# Reading a nanobody interface, one round at a time

Target, a nuclear receptor domain-containing protein from Panagrellus redivivus: MNKDTRTRCQKCRFQKCLDAGMKPELVHPKKSKKAGKENEPDQETLRLCHQLTKMISTAFNASFGNVVDEIKKGDTPALLDADFDELKRMATKFVSKFVEVGEEEREKLVDSSLRAFLAVIGAYVISQRDELATAHVFNQDPMTVADMNEVKDMLDFEHMTADTLAIVAAMTFTISTPKISTEAREAITKLHERFTTSYSFMSNDVQNSSGMPAIYSFANSMRKFY

Starting nanobody (VHH): QVQLVESGGGLVQAGGTLKLSCAASGSLSDMFFVAWYRQAPGKQRELVASIILLDIIYYADSVKGRFTISKDNAENTLYLRMNSLKPEDTAVYYCKAGEDEFDDSDDYWGQGTQVTVSS

Here is the predicted structure of the unmutated complex.
Amino acid sequence: MNKDTRTRCQKCRFQKCLDAGMKPELVHPKKSKKAGKENEPDQETLRLCHQLTKMISTAFNASFGNVVDEIKKGDTPALLDADFDELKRMATKFVSKFVEVGEEEREKLVDSSLRAFLAVIGAYVISQRDELATAHVFNQDPMTVADMNEVKDMLDFEHMTADTLAIVAAMTFTISTPKISTEAREAITKLHERFTTSYSFMSNDVQNSSGMPAIYSFANSMRKFY
Amino acid sequence: QVQLVESGGGLVQAGGTLKLSCAASGSLSDMFFVAWYRQAPGKQRELVASIILLDIIYYADSVKGRFTISKDNAENTLYLRMNSLKPEDTAVYYCKAGEDEFDDSDDYWGQGTQVTVSS
């Protein structure tokens, strides 16, 4: 048994409590407000999170391929060979499947979040196969191995599955606040909360509520190199 | 394949109310989103309102407070209730649904229903 397995086991219920800014209120406080002892997420919440995860994983694979499976097989995902324009097209296709707030708003979300997406992919890649850190996609929008290593510690990238990577990818496109309408921002905020809840059920990662903002902030600081 | 059929359009005076329906041949509960779009003559098709991931609702600024989107999963029907109609709301209204297929998702569109608001 490794250290990560022990941490996950001992944190099964406490993980959900810790990741909610850093409280479990994203799931538990709303569900248990009147009962007090109903800190467990109900069956409907778990079912909705599972349904959402399946929908997002399907959309992710349609746009990017099954990145996790390809890396585990020793293959190189086609995503890693993409030019920046190709990456933007793939990301636009992905976001269009779950963000129906208008084409202009989607474009702004993609444009503002693409570096955070690359940071997520890079951190996952080096957690699995560090020789892929020099892939073409990372050279189009400069990101060093040091940058990827810093991001790698912001979530539990080493243990991500295809489902968790897909949810984290979706989260990167819902955390930014470009100039969009108030109604679009409200919808995006609710989407982000749904993705955060789904991630917390899958990963028991204590950093998930603060990890994505940190990744986004870090990725945006790198844009000064343009 | 999902077929979408709109109904409920017509001619109404400014300030009036209409309720549009979109009957689906398949399950709306399996869609990433369902939405109403509209296209006025000579203009691009624009998003009016959507229901995203089961229950997240979006409205365009131009219709918020006046229009209400809803769906009935048991009847596989999407609705748009339009209150306080203005001549600027004159357009063909389209129903759209996004499906969660394993390959490229095909969005489904209805044929449209005309809404005309006289001043």

The site comprises target helical residues spanning L48–A62, S96–F98 and E183–R194, with loop residues E100–G102 and S181. Numbering runs sequentially along each chain, not by an antibody scheme. All structures and changes in binding here are computed, not measured. Each round modifies the template, meaning the best design so far.

## 1. S50L

Problem: What does S50L do in the binder's CDR2?

Solution: The modelled interaction gets much weaker, and no reliable pose emerges. Serine lies against target E100 and hydrogen-bonds to its backbone. Leucine cannot make that bond and probably crowds the loop. The template stays.

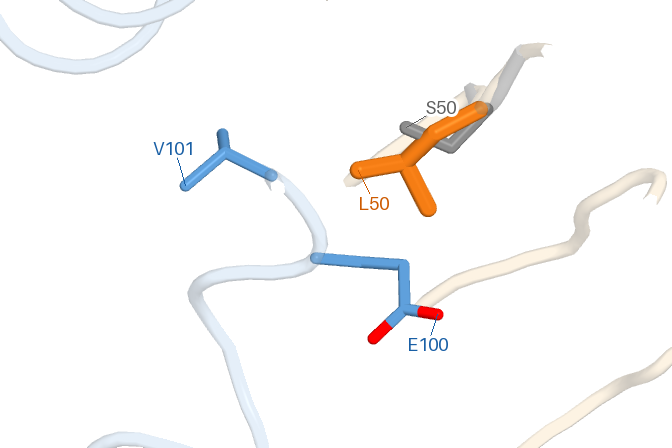
S50L overlaid on the template's pose near target E100 and V101, with the old side chain gray, the new one orange and the target blue. Throughout, dashed lines are the polar contacts of just the one model drawn; some don't hold up in repeat predictions, and the text doesn't count them.

## 2. Y59T

Problem: How does the binder respond to Y59T in CDR2?

Solution: The modelled interaction gets stronger. Both side chains only graze target E183, but binder D61 now meets E183, and binder K64 gains a salt bridge to target E186. The benefit may therefore be indirect, through neighbours settling differently. Y59T enters the template.

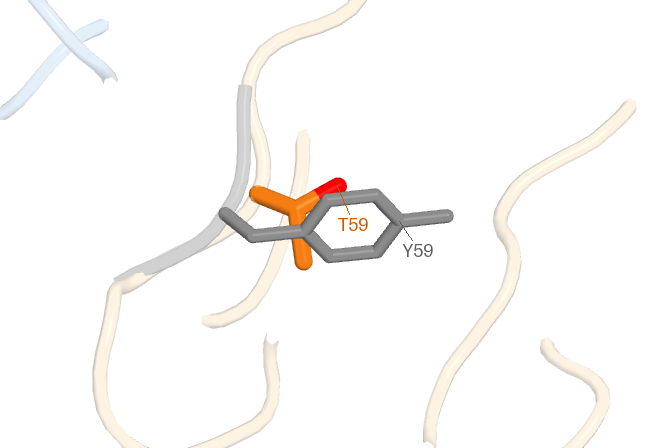
Y59T, with no target residue near enough to be drawn.

## 3. F33W, A35I, F102W

Problem: What follows from combining F33W and A35I in CDR1 with F102W in CDR3?

Solution: A far weaker modelled interaction, with uncertain placement. In the template, binder F33 rests against target K97 and E100, while A35 and F102 merely brush E100 and K93, respectively. Every substitution adds bulk, so crowding is plausible, but none can be singled out. None is kept.

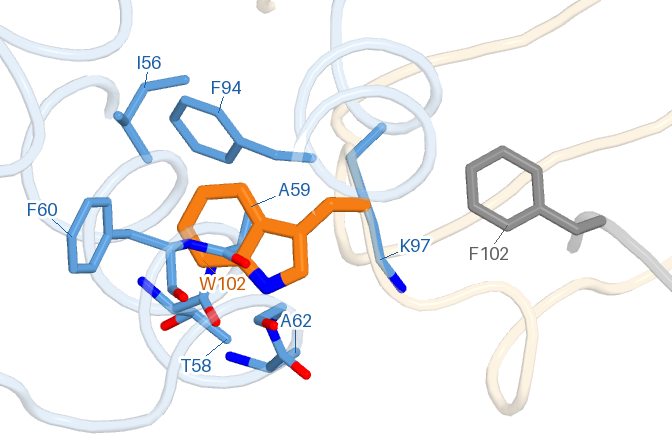
F102W overlaid on the template's pose, near target T58, A59, F94 and K97.

## 4. L53K

Problem: What is the effect of L53K in CDR2?

Solution: The modelled interaction weakens sharply, leaving no dependable pose. Leucine nestles among target L52, M55, I56, F98, L191 and F195. Lysine would bring a charge into this oily patch, probably giving up water without finding a partner. Leucine stays.

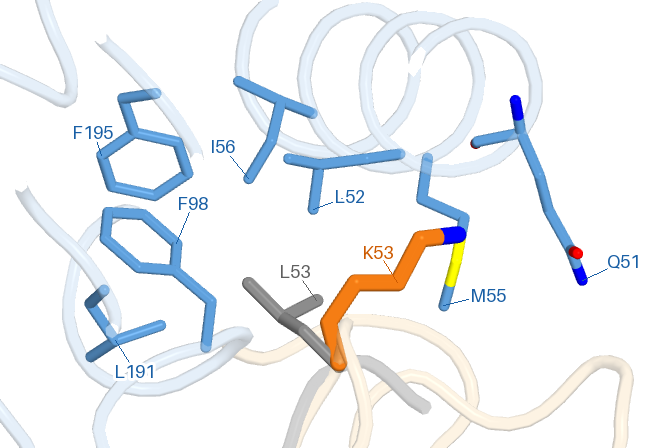
L53K overlaid on the template's pose, among target L52, M55, F98, L191 and F195.

## 5. F33Y, L53I, Y58R

Problem: How does F33Y in CDR1 fare alongside L53I and Y58R in CDR2?

Solution: The modelled interaction is much weaker, and the pose is unresolved. These substitutions add a hydroxyl beside target K97 and E100, move a branch point in the hydrophobic patch, and remove a ring lying against target V101, E183 and A184. Any could be responsible, and the template is unchanged.

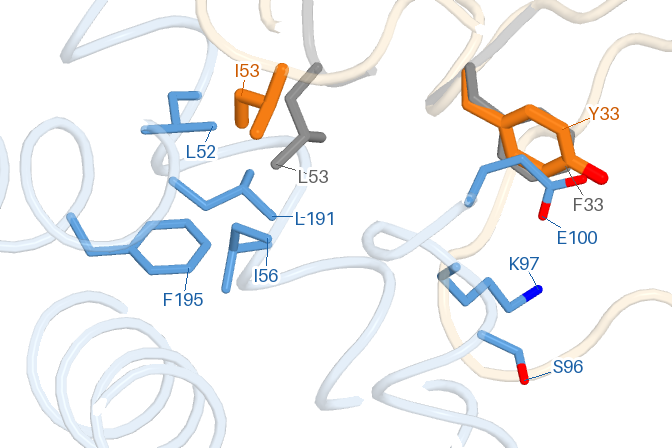
L53I and F33Y overlaid on the template's pose, near target L52, K97, E100 and L191.

## 6. L53F

Problem: What does L53F change in CDR2?

Solution: It strengthens the modelled interaction. The new ring lies against target L48 and L52, rather than spanning leucine's whole patch. Binder F32 leaves target A59 and K97 for L52, I56 and L191, while binder L54 loses target Q51. The two phenylalanines seem to share the hydrophobic surface more effectively. L53F is carried forward.

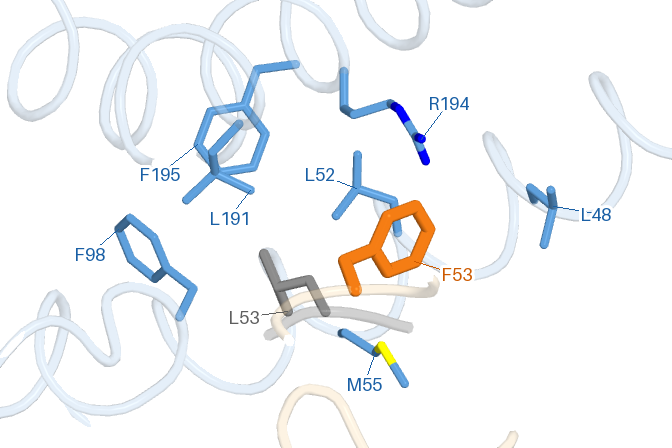
L53F amid target L48, L52, M55, L191 and R194.

## 7. I56T

Problem: What happens with I56T in the binder's CDR2?

Solution: The modelled interaction gets far weaker, and the binder has no clear placement. Isoleucine sits against target A187, K190 and L191. Threonine is similarly branched but smaller and polar, which suggests that this helix face needs nonpolar cover. Isoleucine is retained.

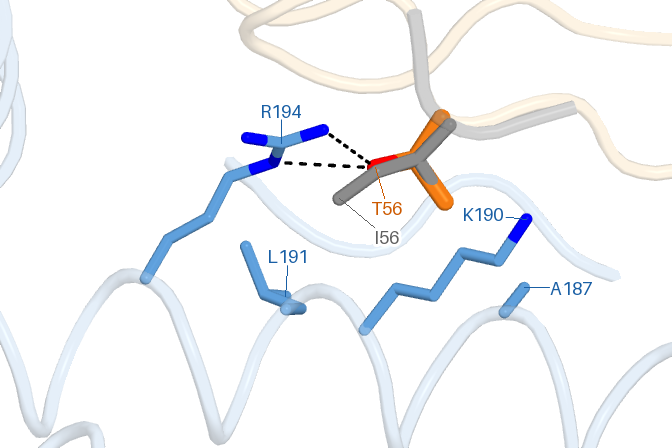
I56T beside target A187, K190, L191 and R194.

## 8. K96R

Problem: How does K96R in CDR3 compare with the template?

Solution: Its modelled interaction is weaker. Both lysine and arginine form a salt bridge with target E100, so the contacts do not explain the difference. Arginine's broader tip may fit less comfortably. Lysine remains.

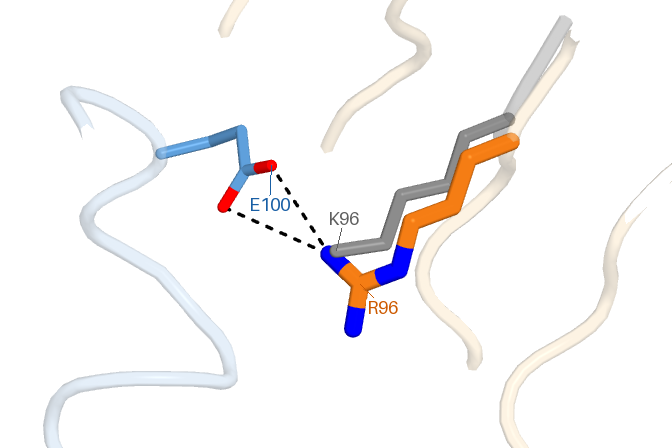
K96R next to target E100.

## 9. Y58S, F102Y, S105N

Problem: What comes of Y58S in CDR2 together with F102Y and S105N in CDR3?

Solution: The modelled interaction becomes much weaker, with no trustworthy pose. Serine removes the ring covering target V101, E183 and A184. Binder F102, here against target T58, A59 and K97, gains a hydroxyl, while S105 only skims K97. Losing Y58 is a reasonable suspect, though it is never tested alone. All are discarded.

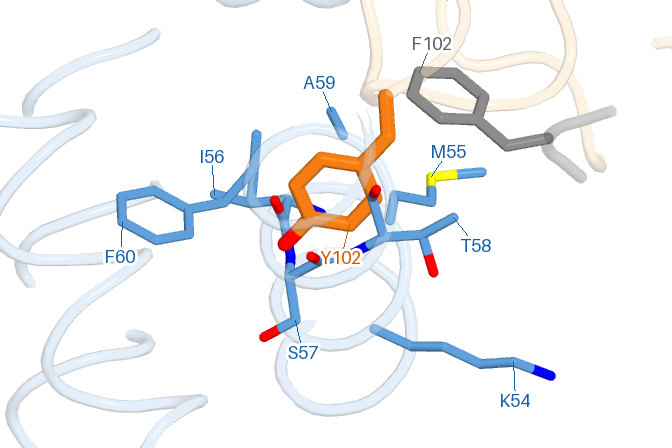
F102Y overlaid on the template's pose, near target M55, T58 and A59.

## 10. D107Y

Problem: What does D107Y do in CDR3?

Solution: The modelled interaction stays about the same. Aspartate's salt bridge to target K97 gives way to a hydrogen bond from tyrosine to the backbone of target S96. One polar contact may simply offset the other. The template keeps aspartate.

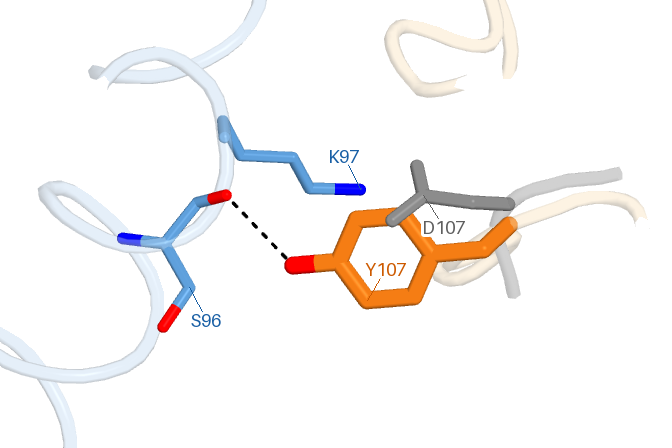
D107Y beside target S96 and K97.

## 11. S50F

Problem: What is the result of S50F in CDR2?

Solution: A much weaker modelled interaction, without a convincing pose. Like leucine, phenylalanine is larger than serine and lacks the hydroxyl that bonds to the backbone of target E100. Its ring probably finds too little room. Serine stays.

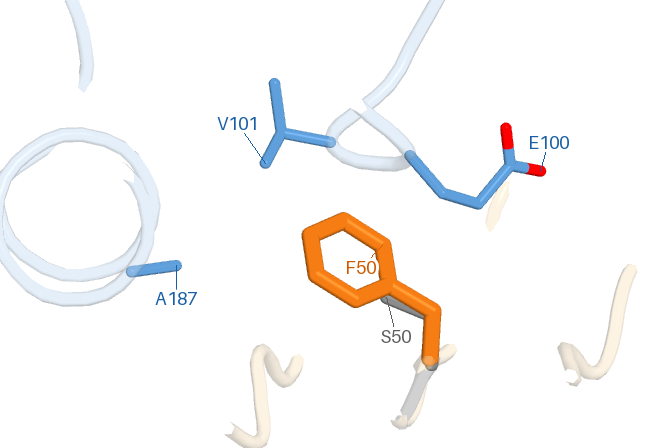
S50F overlaid on the template's pose, near target E100, V101 and A187.

## 12. G98R, D100G, S105E

Problem: How do G98R, D100G and S105E act together in CDR3?

Solution: The modelled interaction grows stronger. Binder positions 98 and 100 previously had no consistent target contact. Now R98 lies against target K97 despite their like charges, and G100 grazes target M55 and T58. Binder E105, like serine before it, just brushes K97, and binder F32 loses target L191.

These contacts offer no clear explanation. The loop may be reshaped, but no single substitution can take the credit. All three join the template.

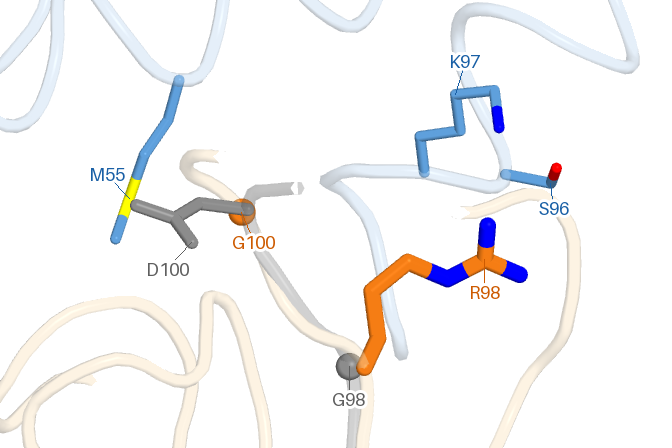
G98R and D100G near target M55, S96 and K97.

## 13. F32L, R98F, F102R

Problem: What happens when F32L in CDR1 accompanies R98F and F102R in CDR3?

Solution: The modelled interaction weakens. Binder L32 still reaches target M55 and F98 but loses L52 and I56. Binder F98 keeps the contact with target K97 without the like charge, and position 102 only skims target T58 either way. Reduced hydrophobic cover at position 32 is a plausible cause, though not an isolated one. The template stands.

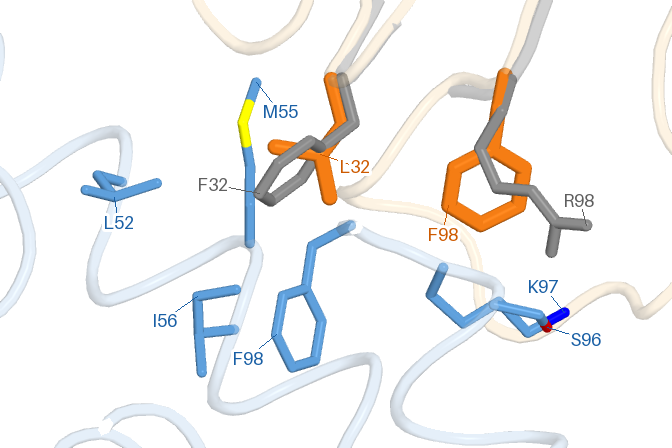
F32L and R98F near target L52, M55, I56, K97 and F98.

## 14. S50I

Problem: How does S50I fare in CDR2?

Solution: The modelled interaction is far weaker, and the pose is again in doubt. Isoleucine also forfeits the hydrogen bond to the backbone of target E100. Every replacement tried here is both larger and nonpolar, so crowding cannot be separated from the missing bond. Serine is kept.

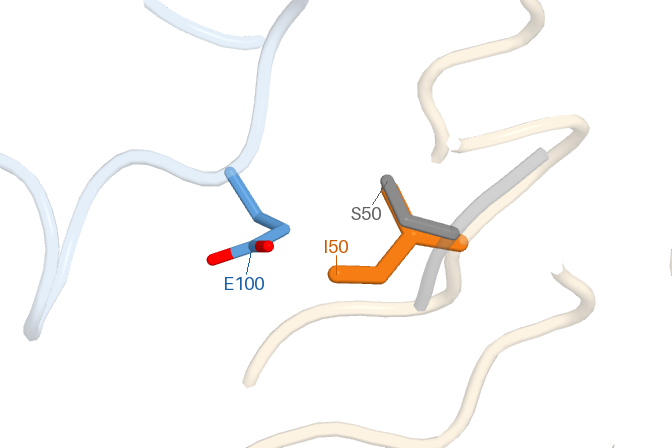
S50I beside target E100.

## 15. D55S

Problem: What does D55S do in CDR2?

Solution: It greatly weakens the modelled interaction. Aspartate forms a salt bridge with target R194, whereas serine makes no lasting contact. The pose shifts: binder S29 loses its backbone hydrogen bond to target Q51, and binder F32 leaves target L52 and M55. The charge pair apparently helps position the whole binder. Aspartate remains.

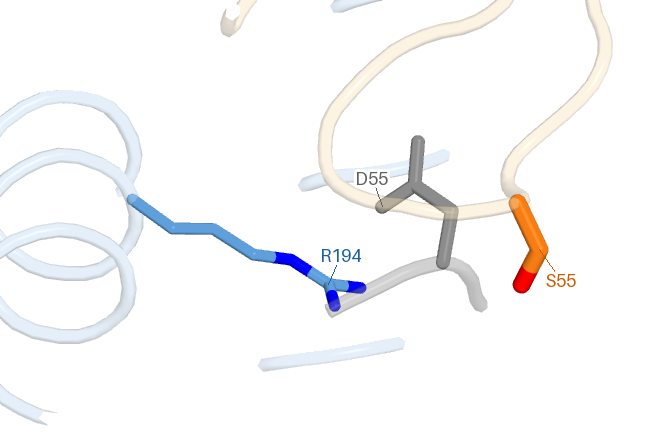
D55S next to target R194.

## 16. F53R

Problem: What follows from F53R in CDR2?

Solution: The modelled interaction gets much weaker, and no credible pose appears. In the current template, the ring contacts target L48, Q51, L52, M55 and R194. Arginine would put a positive charge on a largely hydrophobic surface beside another arginine, probably a mismatch much like lysine's. Phenylalanine stays.

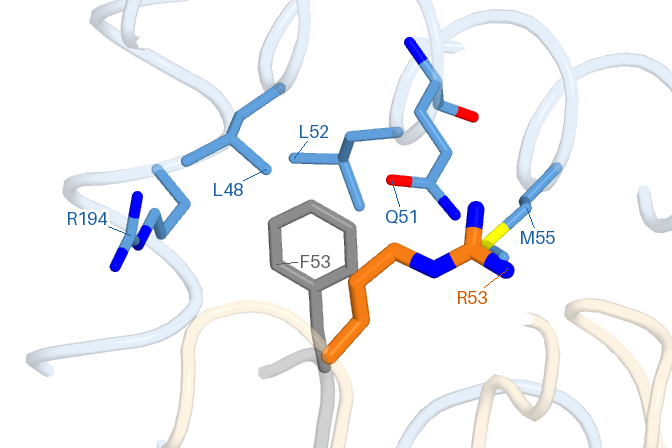
F53R overlaid on the template's pose, near target L48, Q51, L52, M55 and R194.

## What this target wants

The best design is the template from round 12, carrying L53F, Y59T, G98R, D100G and S105E. Its modelled interaction is far stronger than the starting design's, and its interface is predicted with confidence.

Final sequence: QVQLVESGGGLVQAGGTLKLSCAASGSLSDMFFVAWYRQAPGKQRELVASIIFLDIIYTADSVKGRFTISKDNAENTLYLRMNSLKPEDTAVYYCKAREGEFDDEDDYWGQGTQVTVSS

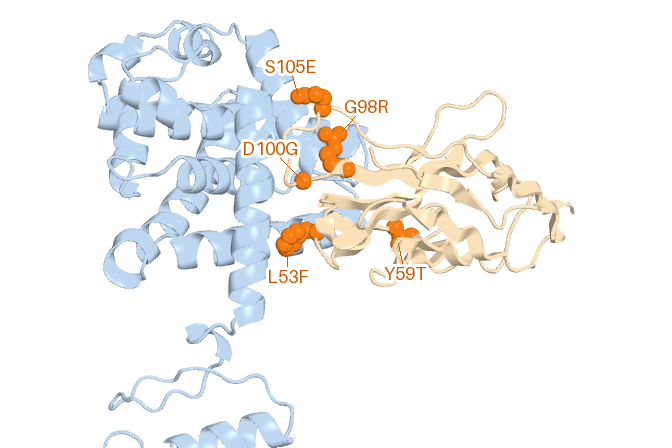
The final complex, with the target pale blue, the binder pale orange and side chains that differ from the start as orange spheres.

The predictions favor a hydrophobic centre held in place by polar contacts. On the binder, phenylalanine at 53 covers the patch around target L48, L52 and M55, with F32 alongside. Position 56 suits nonpolar isoleucine against target A187, K190 and L191, and position 55 suits an acid paired with target R194.

At target E100, the predictions favor a small hydrogen-bonding serine at binder position 50 and lysine over arginine at 96. Binder F33, Y37, L47 and Y58 also line this target loop, though their individual contributions are untested. Threonine is preferred to tyrosine at binder position 59, the CDR3 trio R98, G100 and E105 is supported only as a group, and position 107 tolerates aspartate or tyrosine.

The predictions argue against bulky nonpolar residues at binder position 50, positive charge at 53, removing the acid at 55, and a smaller polar residue at 56.